# Pairing a minibinder with a strand of a Massilia SPOR domain protein

An arginine on one of the target's strands marks this site, forming salt bridges with two acidic side chains of the starting binder. The target is a SPOR domain-containing protein from an unclassified Massilia, possibly just one domain of it. All structures and effects here come from computation, not experiment.

Target: MPPATRRFETRLAPLDLGTRQTRLTVPFQEVTSYMVYLPSQGSKEAADRRVAQLQEQGVTSFFVVQGDSPMKWAISLGVFKSDAAAHAEVANLAKKGVQGVRILPRGPQTQRFAYRFRGIDTGIRASIVEAGRNMPAAVLHICK

Starting binder, 63 residues: GKKDFVIEFMPKNFKKLKKSKEGRKLFKRFQEIFSKFAEDLDNEELERQYREINRKISKYLSQ

Predicted structure:
Amino acid sequence: MPPATRRFETRLAPLDLGTRQTRLTVPFQEVTSYMVYLPSQGSKEAADRRVAQLQEQGVTSFFVVQGDSPMKWAISLGVFKSDAAAHAEVANLAKKGVQGVRILPRGPQTQRFAYRFRGIDTGIRASIVEAGRNMPAAVLHICK
Amino acid sequence: GKKDFVIEFMPKNFKKLKKSKEGRKLFKRFQEIFSKFAEDLDNEELERQYREINRKISKYLSQ
Repeated sequence: MPPATRRFETRLAPLDLGTRQTRLTVPFQEVTSYMVYLPSQGSKEAADRRVAQLQEQGVTSFFVVQGDSPMKWAISLGVFKSDAAAHAEVANLAKKGVQGVRILPRGPQTQRFAYRFRGIDTGIRASIVEAGRNMPAAVLHICK
Repeated sequence: GKKDFVIEFMPKNFKKLKKSKEGRKLFKRFQEIFSKFAEDLDNEELERQYREINRKISKYLSQ
């Protein structure tokens, strides 16, 4: 369980909410990298033609995506740790005349936690909001 | 009166959504989708909408 989630639950424990408090698990993609790429070219022959064009445009670092997926025959132009670095590479490629470049956020599928509260009066709601303040890596957002 | 509500811990950069009309609109849509999804987590359509709105927000924050 993430530290922010544990800290929040510890702070809520004195309220003794019981079944009025429920932890939910929701899907989340943890973005750890950004791939700069050209979408699937549709065939090996089309990918080979695009690679030749890229080489003429001065692009020397690329990888043609293989395997049984919708990304087959896409052309990776680099993988970057930050969004800013990926956008800088897109700009660099545009200077070389390369058009149609996209950015794909990548990372493992994981889980985030949410909390459902039932039958909460205004005073207790304020205490819940306060319990969620000053978290090291996350900010609490209240949804209706 | 007593109320029901749902909360989620979000990345700190979601605060940037509140700095523009477009960002606030995206955040409002996120809240609408998540409120429904949190009540019906097995709903594949709501899960798709939740994943889609998160992707739109990530794209917006990355420009």

The binder's strand pairs with the target backbone around Y115–I120 and V139–C143, and the arginine is the target's R118. The binder's second and third helices reach the target's V26 and P27. Every substitution is in the binder, and each variant is compared with the best design so far.

## The binder's strand and third helix

Q: What does K2->R + F9->D do to affinity?

A: Predicted affinity decreases, and the variant cannot be placed reliably. K2, in a loop, lay against target G119 and I120, while F9, on the strand, met target F8, M135 and L140. A carboxylate plausibly suits that greasy patch poorly, but the two substitutions cannot be judged separately.

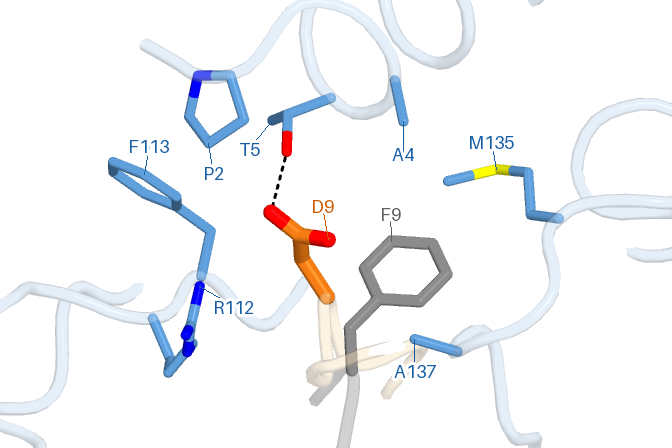
F9->D near target A4, T5, R112 and M135, with the old side chain gray, the new one orange and the target's residues blue. Throughout, dashed lines are the polar contacts of just the one model drawn; the text goes by what most predictions agree on, which may be fewer bonds.

Q: Should Y50->Q, in the third helix, bind worse than the best design so far?

A: Yes, it is predicted to, and its placement is uncertain. Y50 rested on target P27. Aromatic rings stack well on proline, and glutamine probably cannot replace that surface.

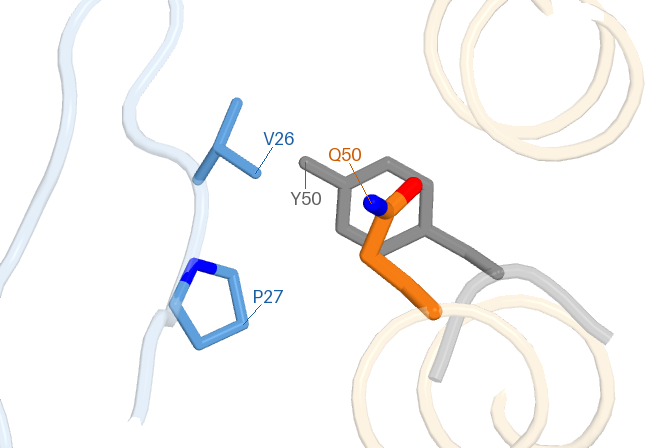
Y50->Q beside target V26 and P27.

Q: Does D4->G + Q63->R weaken binding?

A: No, predicted binding looks unaffected, and the starting design stays. The strand loses D4's salt bridge to target R118, but G4 makes a backbone hydrogen bond with target C143, which may compensate. Neither terminal residue, Q63 or R63, holds a steady contact.

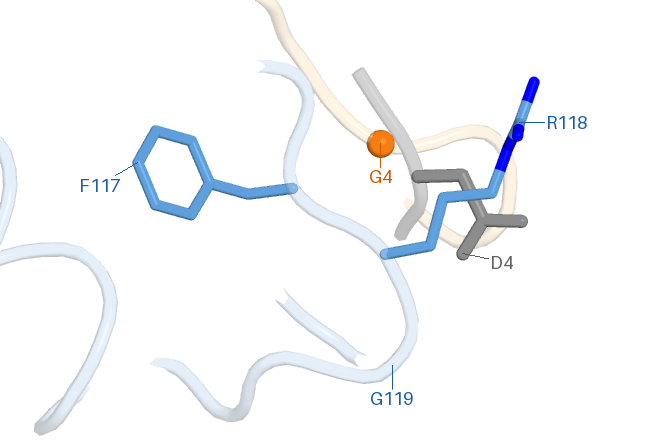
D4->G near target F117, R118 and G119.

Q: Would M10->N + N13->E hurt how the binder sticks?

A: Yes, it is predicted to hurt, and no dependable complex emerges. M10, on the strand, paired its backbone with target V139, while N13, in the first helix, had no lasting contact. Asparagine has the same backbone groups, so the contacts alone do not explain this.

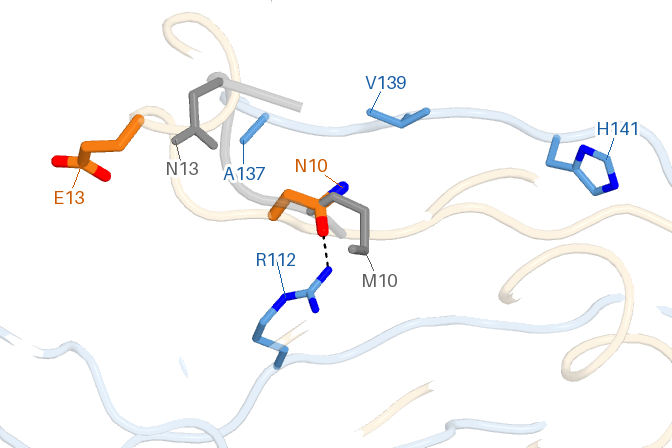
M10->N + N13->E near target R112, A137, V139 and H141.

Q: Is V6->I harmful or helpful?

A: Neither, by prediction, and it is not kept. Both strand residues lean on target R116 and pair backbones with target C143, so the extra methyl group seems to add little.

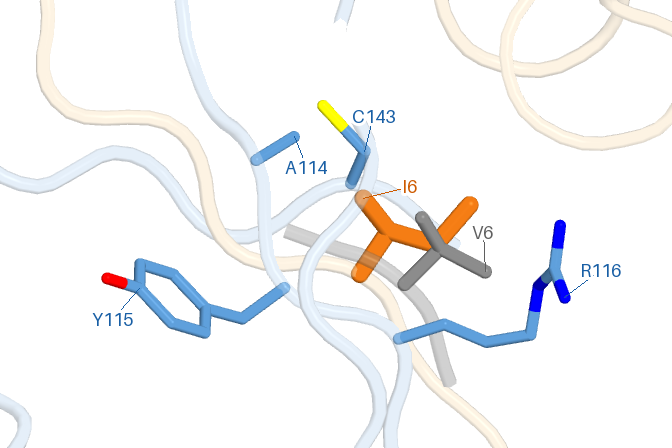
V6->I near target A114, Y115, R116 and C143.

Q: How does Y50->I affect affinity?

A: Predicted affinity falls sharply, with no trustworthy placement. Isoleucine is hydrophobic but branched and without a ring. Together with the glutamine result, this suggests that target P27 favors a flat aromatic face.

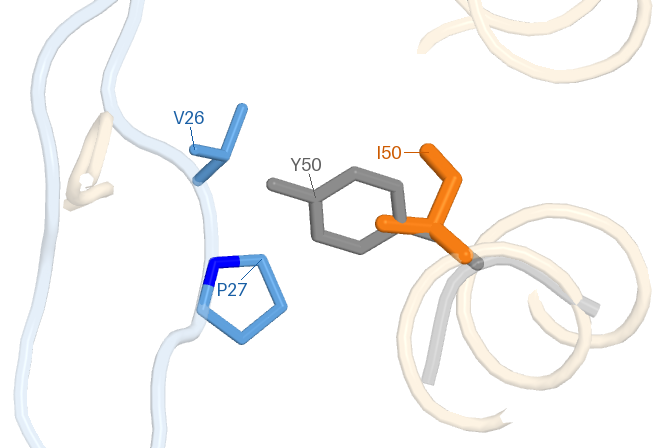
Y50->I beside target V26 and P27, with the variant laid onto the earlier design's pose.

Q: Should we expect D4->Y to bind worse?

A: Yes, it is predicted to bind worse, and its position is unresolved. The salt bridge to target R118 cannot form, but the glycine variant lacked it too and held level. Tyrosine's bulk may therefore be the problem.

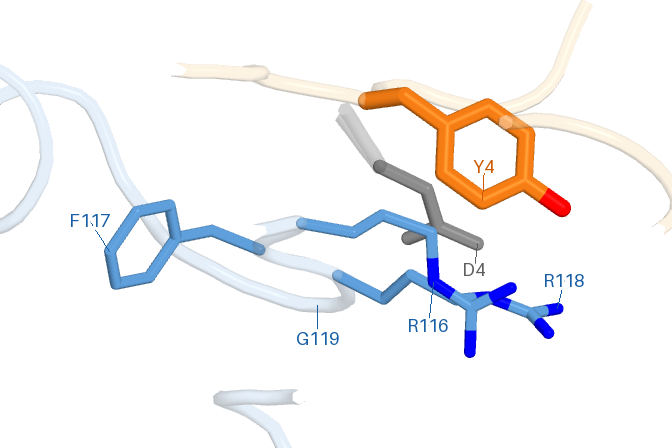
D4->Y near target R116, F117, R118 and G119.

Q: Does F5->Q weaken binding?

A: Yes, greatly in the prediction, and the variant finds no convincing fit. From the strand, F5 nestled among target F117, I120, I128, I142 and R125. A polar amide is probably a poor filling for this largely hydrophobic pocket.

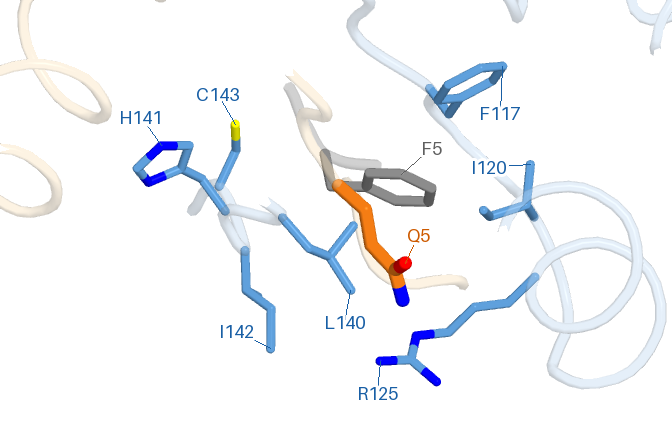
F5->Q among target F117, I120, R125 and I142.

## The second helix and the middle of the strand

Q: Would F30->K, in the second helix, hurt binding?

A: No, it is predicted to help greatly, and it becomes the best design so far. F30 had no consistent target contact, whereas K30 lies against target H141. Lysine's long, flexible chain may reach where a rigid ring could not, though one contact hardly explains so large a gain.

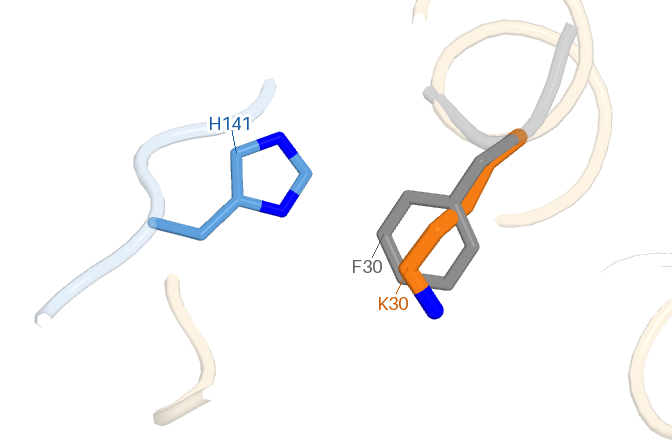
F30->K beside target H141, with the old binder laid onto the new pose.

Q: Is E8->Y harmful or helpful?

A: Very harmful, the prediction says. E8, on the strand, paired its backbone with target H141. Y8 pairs with target V139 instead and touches target R112 and A114. The binder shifts, and its K3 loses backbone bonds to target G119 and I120, suggesting that the strand has slipped out of register.

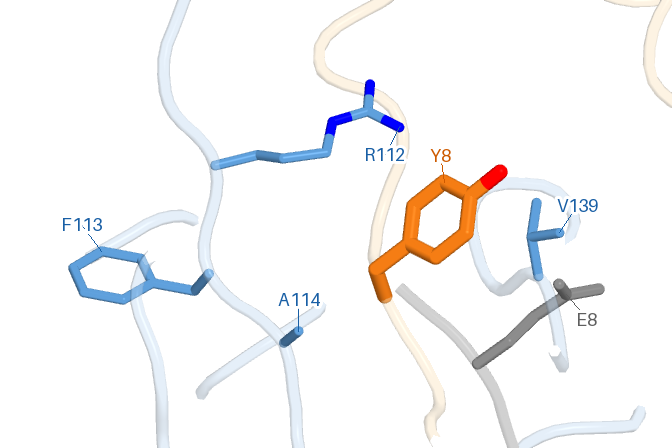
Binder E8->Y near target R112, A114 and V139, with the old binder laid onto the new pose.

Q: What happens to affinity with E8->D + F37->M?

A: Predicted affinity drops steeply, and the binding mode is uncertain. Aspartate is shorter than glutamate and less suited to strands, while methionine removes a second-helix ring that covered target V26 and P27. Either could be responsible.

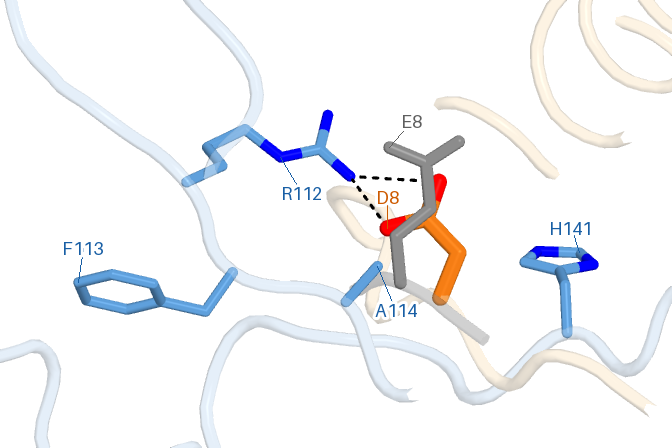
Binder E8->D near target R112, F113, A114 and H141.

Q: Should F27->L + A38->S, both in the second helix, bind worse?

A: No, the pair is predicted to bind better and is carried forward. L27 only grazes target H141, where F27 sat firmly, and S38 keeps alanine's backbone bond to target R116. Farther away, the binder's S62 and Q63 gain backbone bonds to target H87. Neither substitution can be credited alone.

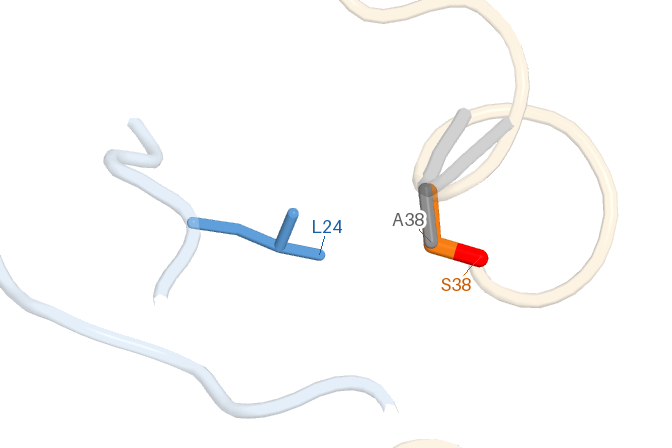
A38->S near target L24.

## The two ends of the binder

Q: Does K2->P + Y50->P weaken binding?

A: Yes, it is predicted to. P2 loses lysine's contact with target G119, and P50 keeps target V26 but loses target P27. The binder shifts, breaking K3's backbone pairing and D4's salt bridge. Proline lacks a backbone NH and can distort a helix, but either site could contribute.

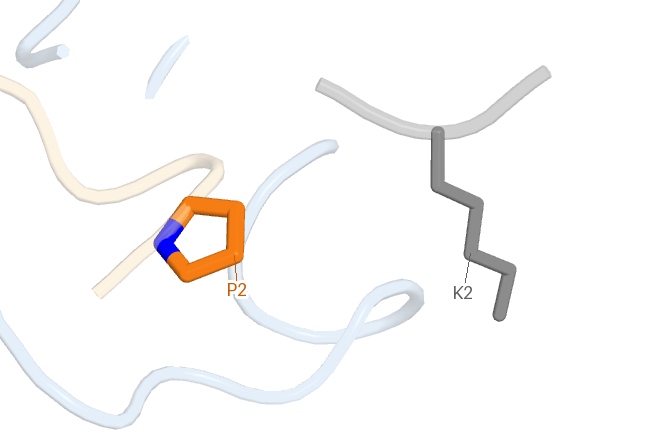
K2->P, with the old binder laid onto the new pose and no target residue close enough to draw.

Q: Would F9->I hurt the binder's hold?

A: No, it should help, by prediction, and it joins the best design so far. F9 touched target F8, G132, M135, A138 and L140, whereas I9 settles against target A4, T5 and F8. The binder's K12 gains a backbone bond with target A137. Isoleucine is hydrophobic and favors strands, and its smaller size may let neighboring residues draw closer.

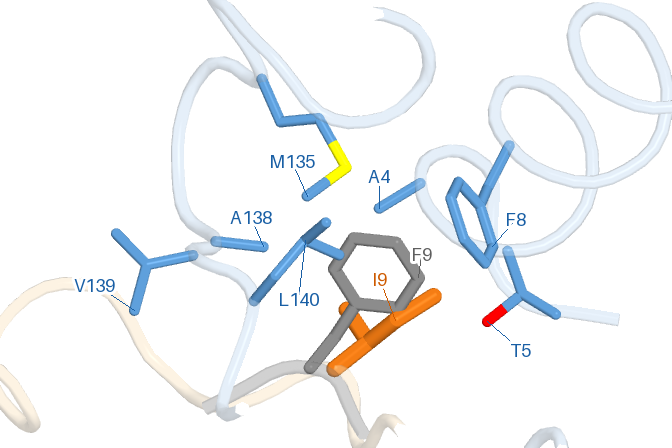
F9->I among target A4, T5, F8, M135 and L140.

Q: Is Q63->W harmful or helpful?

A: Harmful, according to the prediction. This terminal glutamine now makes hydrogen bonds with target H87 and the backbone of target I103. Tryptophan trades them for contact with target V101 and R102, apparently a poor exchange.

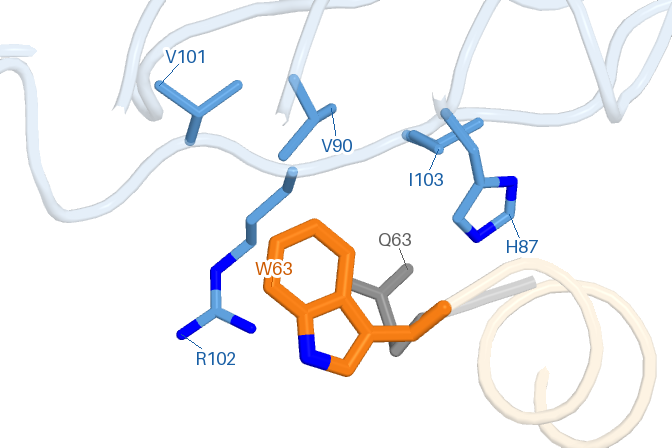
Q63->W near target H87, V101, R102 and I103.

## Loops and helix faces

Q: How does L41->V change affinity?

A: Predicted affinity decreases a great deal. L41, in the loop after the second helix, reached target L24, but the shorter valine meets target R116 instead. The binder's Q31, K59 and Q63 also lose contacts, so leucine may help position the helices.

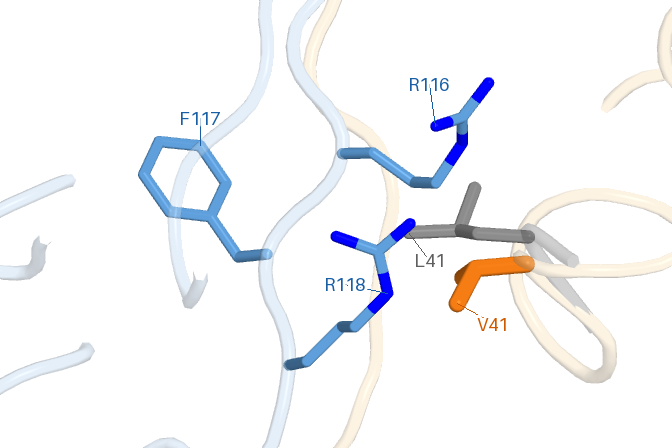
L41->V near target R116, F117 and R118, with the old binder laid onto the new pose.

Q: Should K30->H bind worse than the best design so far?

A: Yes, far worse in the prediction. H30 hardly reaches target H141, and the binder's F5, I7 and I9 lose contacts with target I142, F8 and A4, respectively, despite some new contacts. With both phenylalanine and histidine faring worse, lysine's reach or charge seems to matter.

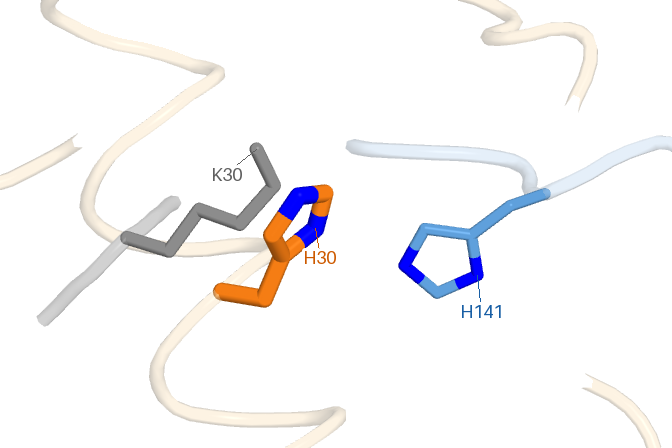
K30->H beside target H141.

Q: Does K2->R + Y50->R weaken binding?

A: Yes, a large loss is predicted. R2 keeps lysine's contacts and bonds to the backbone of target G119, but brings its positive charge near target R20. R50 touches target P27 and bonds to its backbone, yet loses target V26. Charge repulsion and the missing ring are both plausible causes.

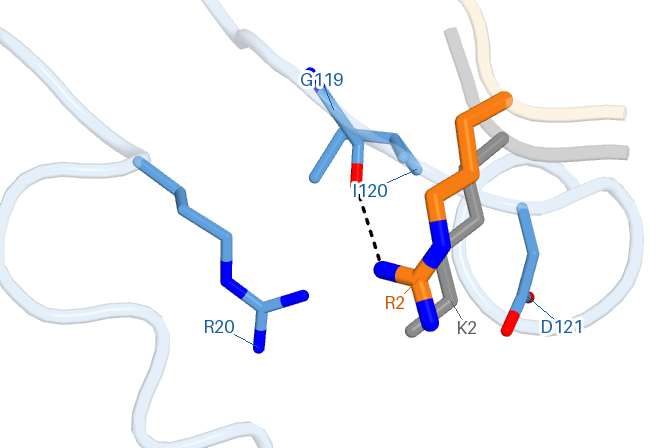
K2->R near target R20, G119, I120 and D121.

## The whole interface

The best design overall carries F9->I + F27->L + F30->K + A38->S. It is predicted to bind far better than the start, with a confidently modelled interface.

Final binder: GKKDFVIEIMPKNFKKLKKSKEGRKLLKRKQEIFSKFSEDLDNEELERQYREINRKISKYLSQ

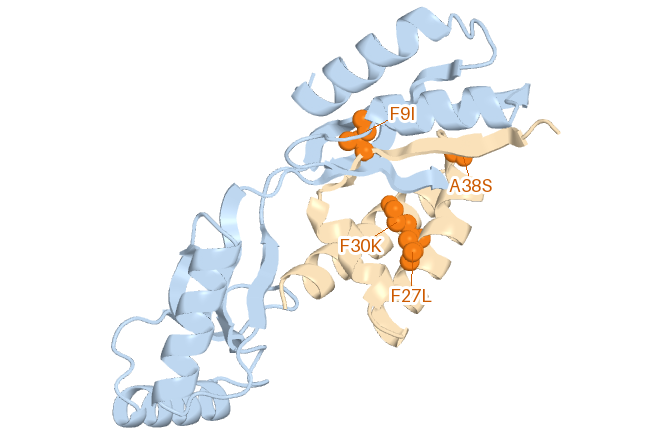
The final complex, with the target pale blue, the binder pale orange and side chains that differ from the start as orange spheres.

The predictions favor a binder strand held in register with target Y115–I120 and V139–C143. It needs a large hydrophobic side chain such as F5 in the pocket by target F117, and does better with the compact I9 against target A4, T5 and F8. Binder position 6 accepts valine or isoleucine, and position 8 is best left as glutamate.

Off the strand, the predictions favor binder K30 against target H141, L41 against target L24, the aromatic Y50 over target V26 and P27, and a polar Q63 near target H87. L27 and S38 are supported only as a pair.

The predictions argue against bulky rings at binder positions 4, 8 and 63, glutamine at 5, a ring at 30, a shorter side chain at 41 and loss of the ring at 50. More tentatively, since each came with a second substitution, they also disfavor aspartate at 9 and arginine or proline at 2.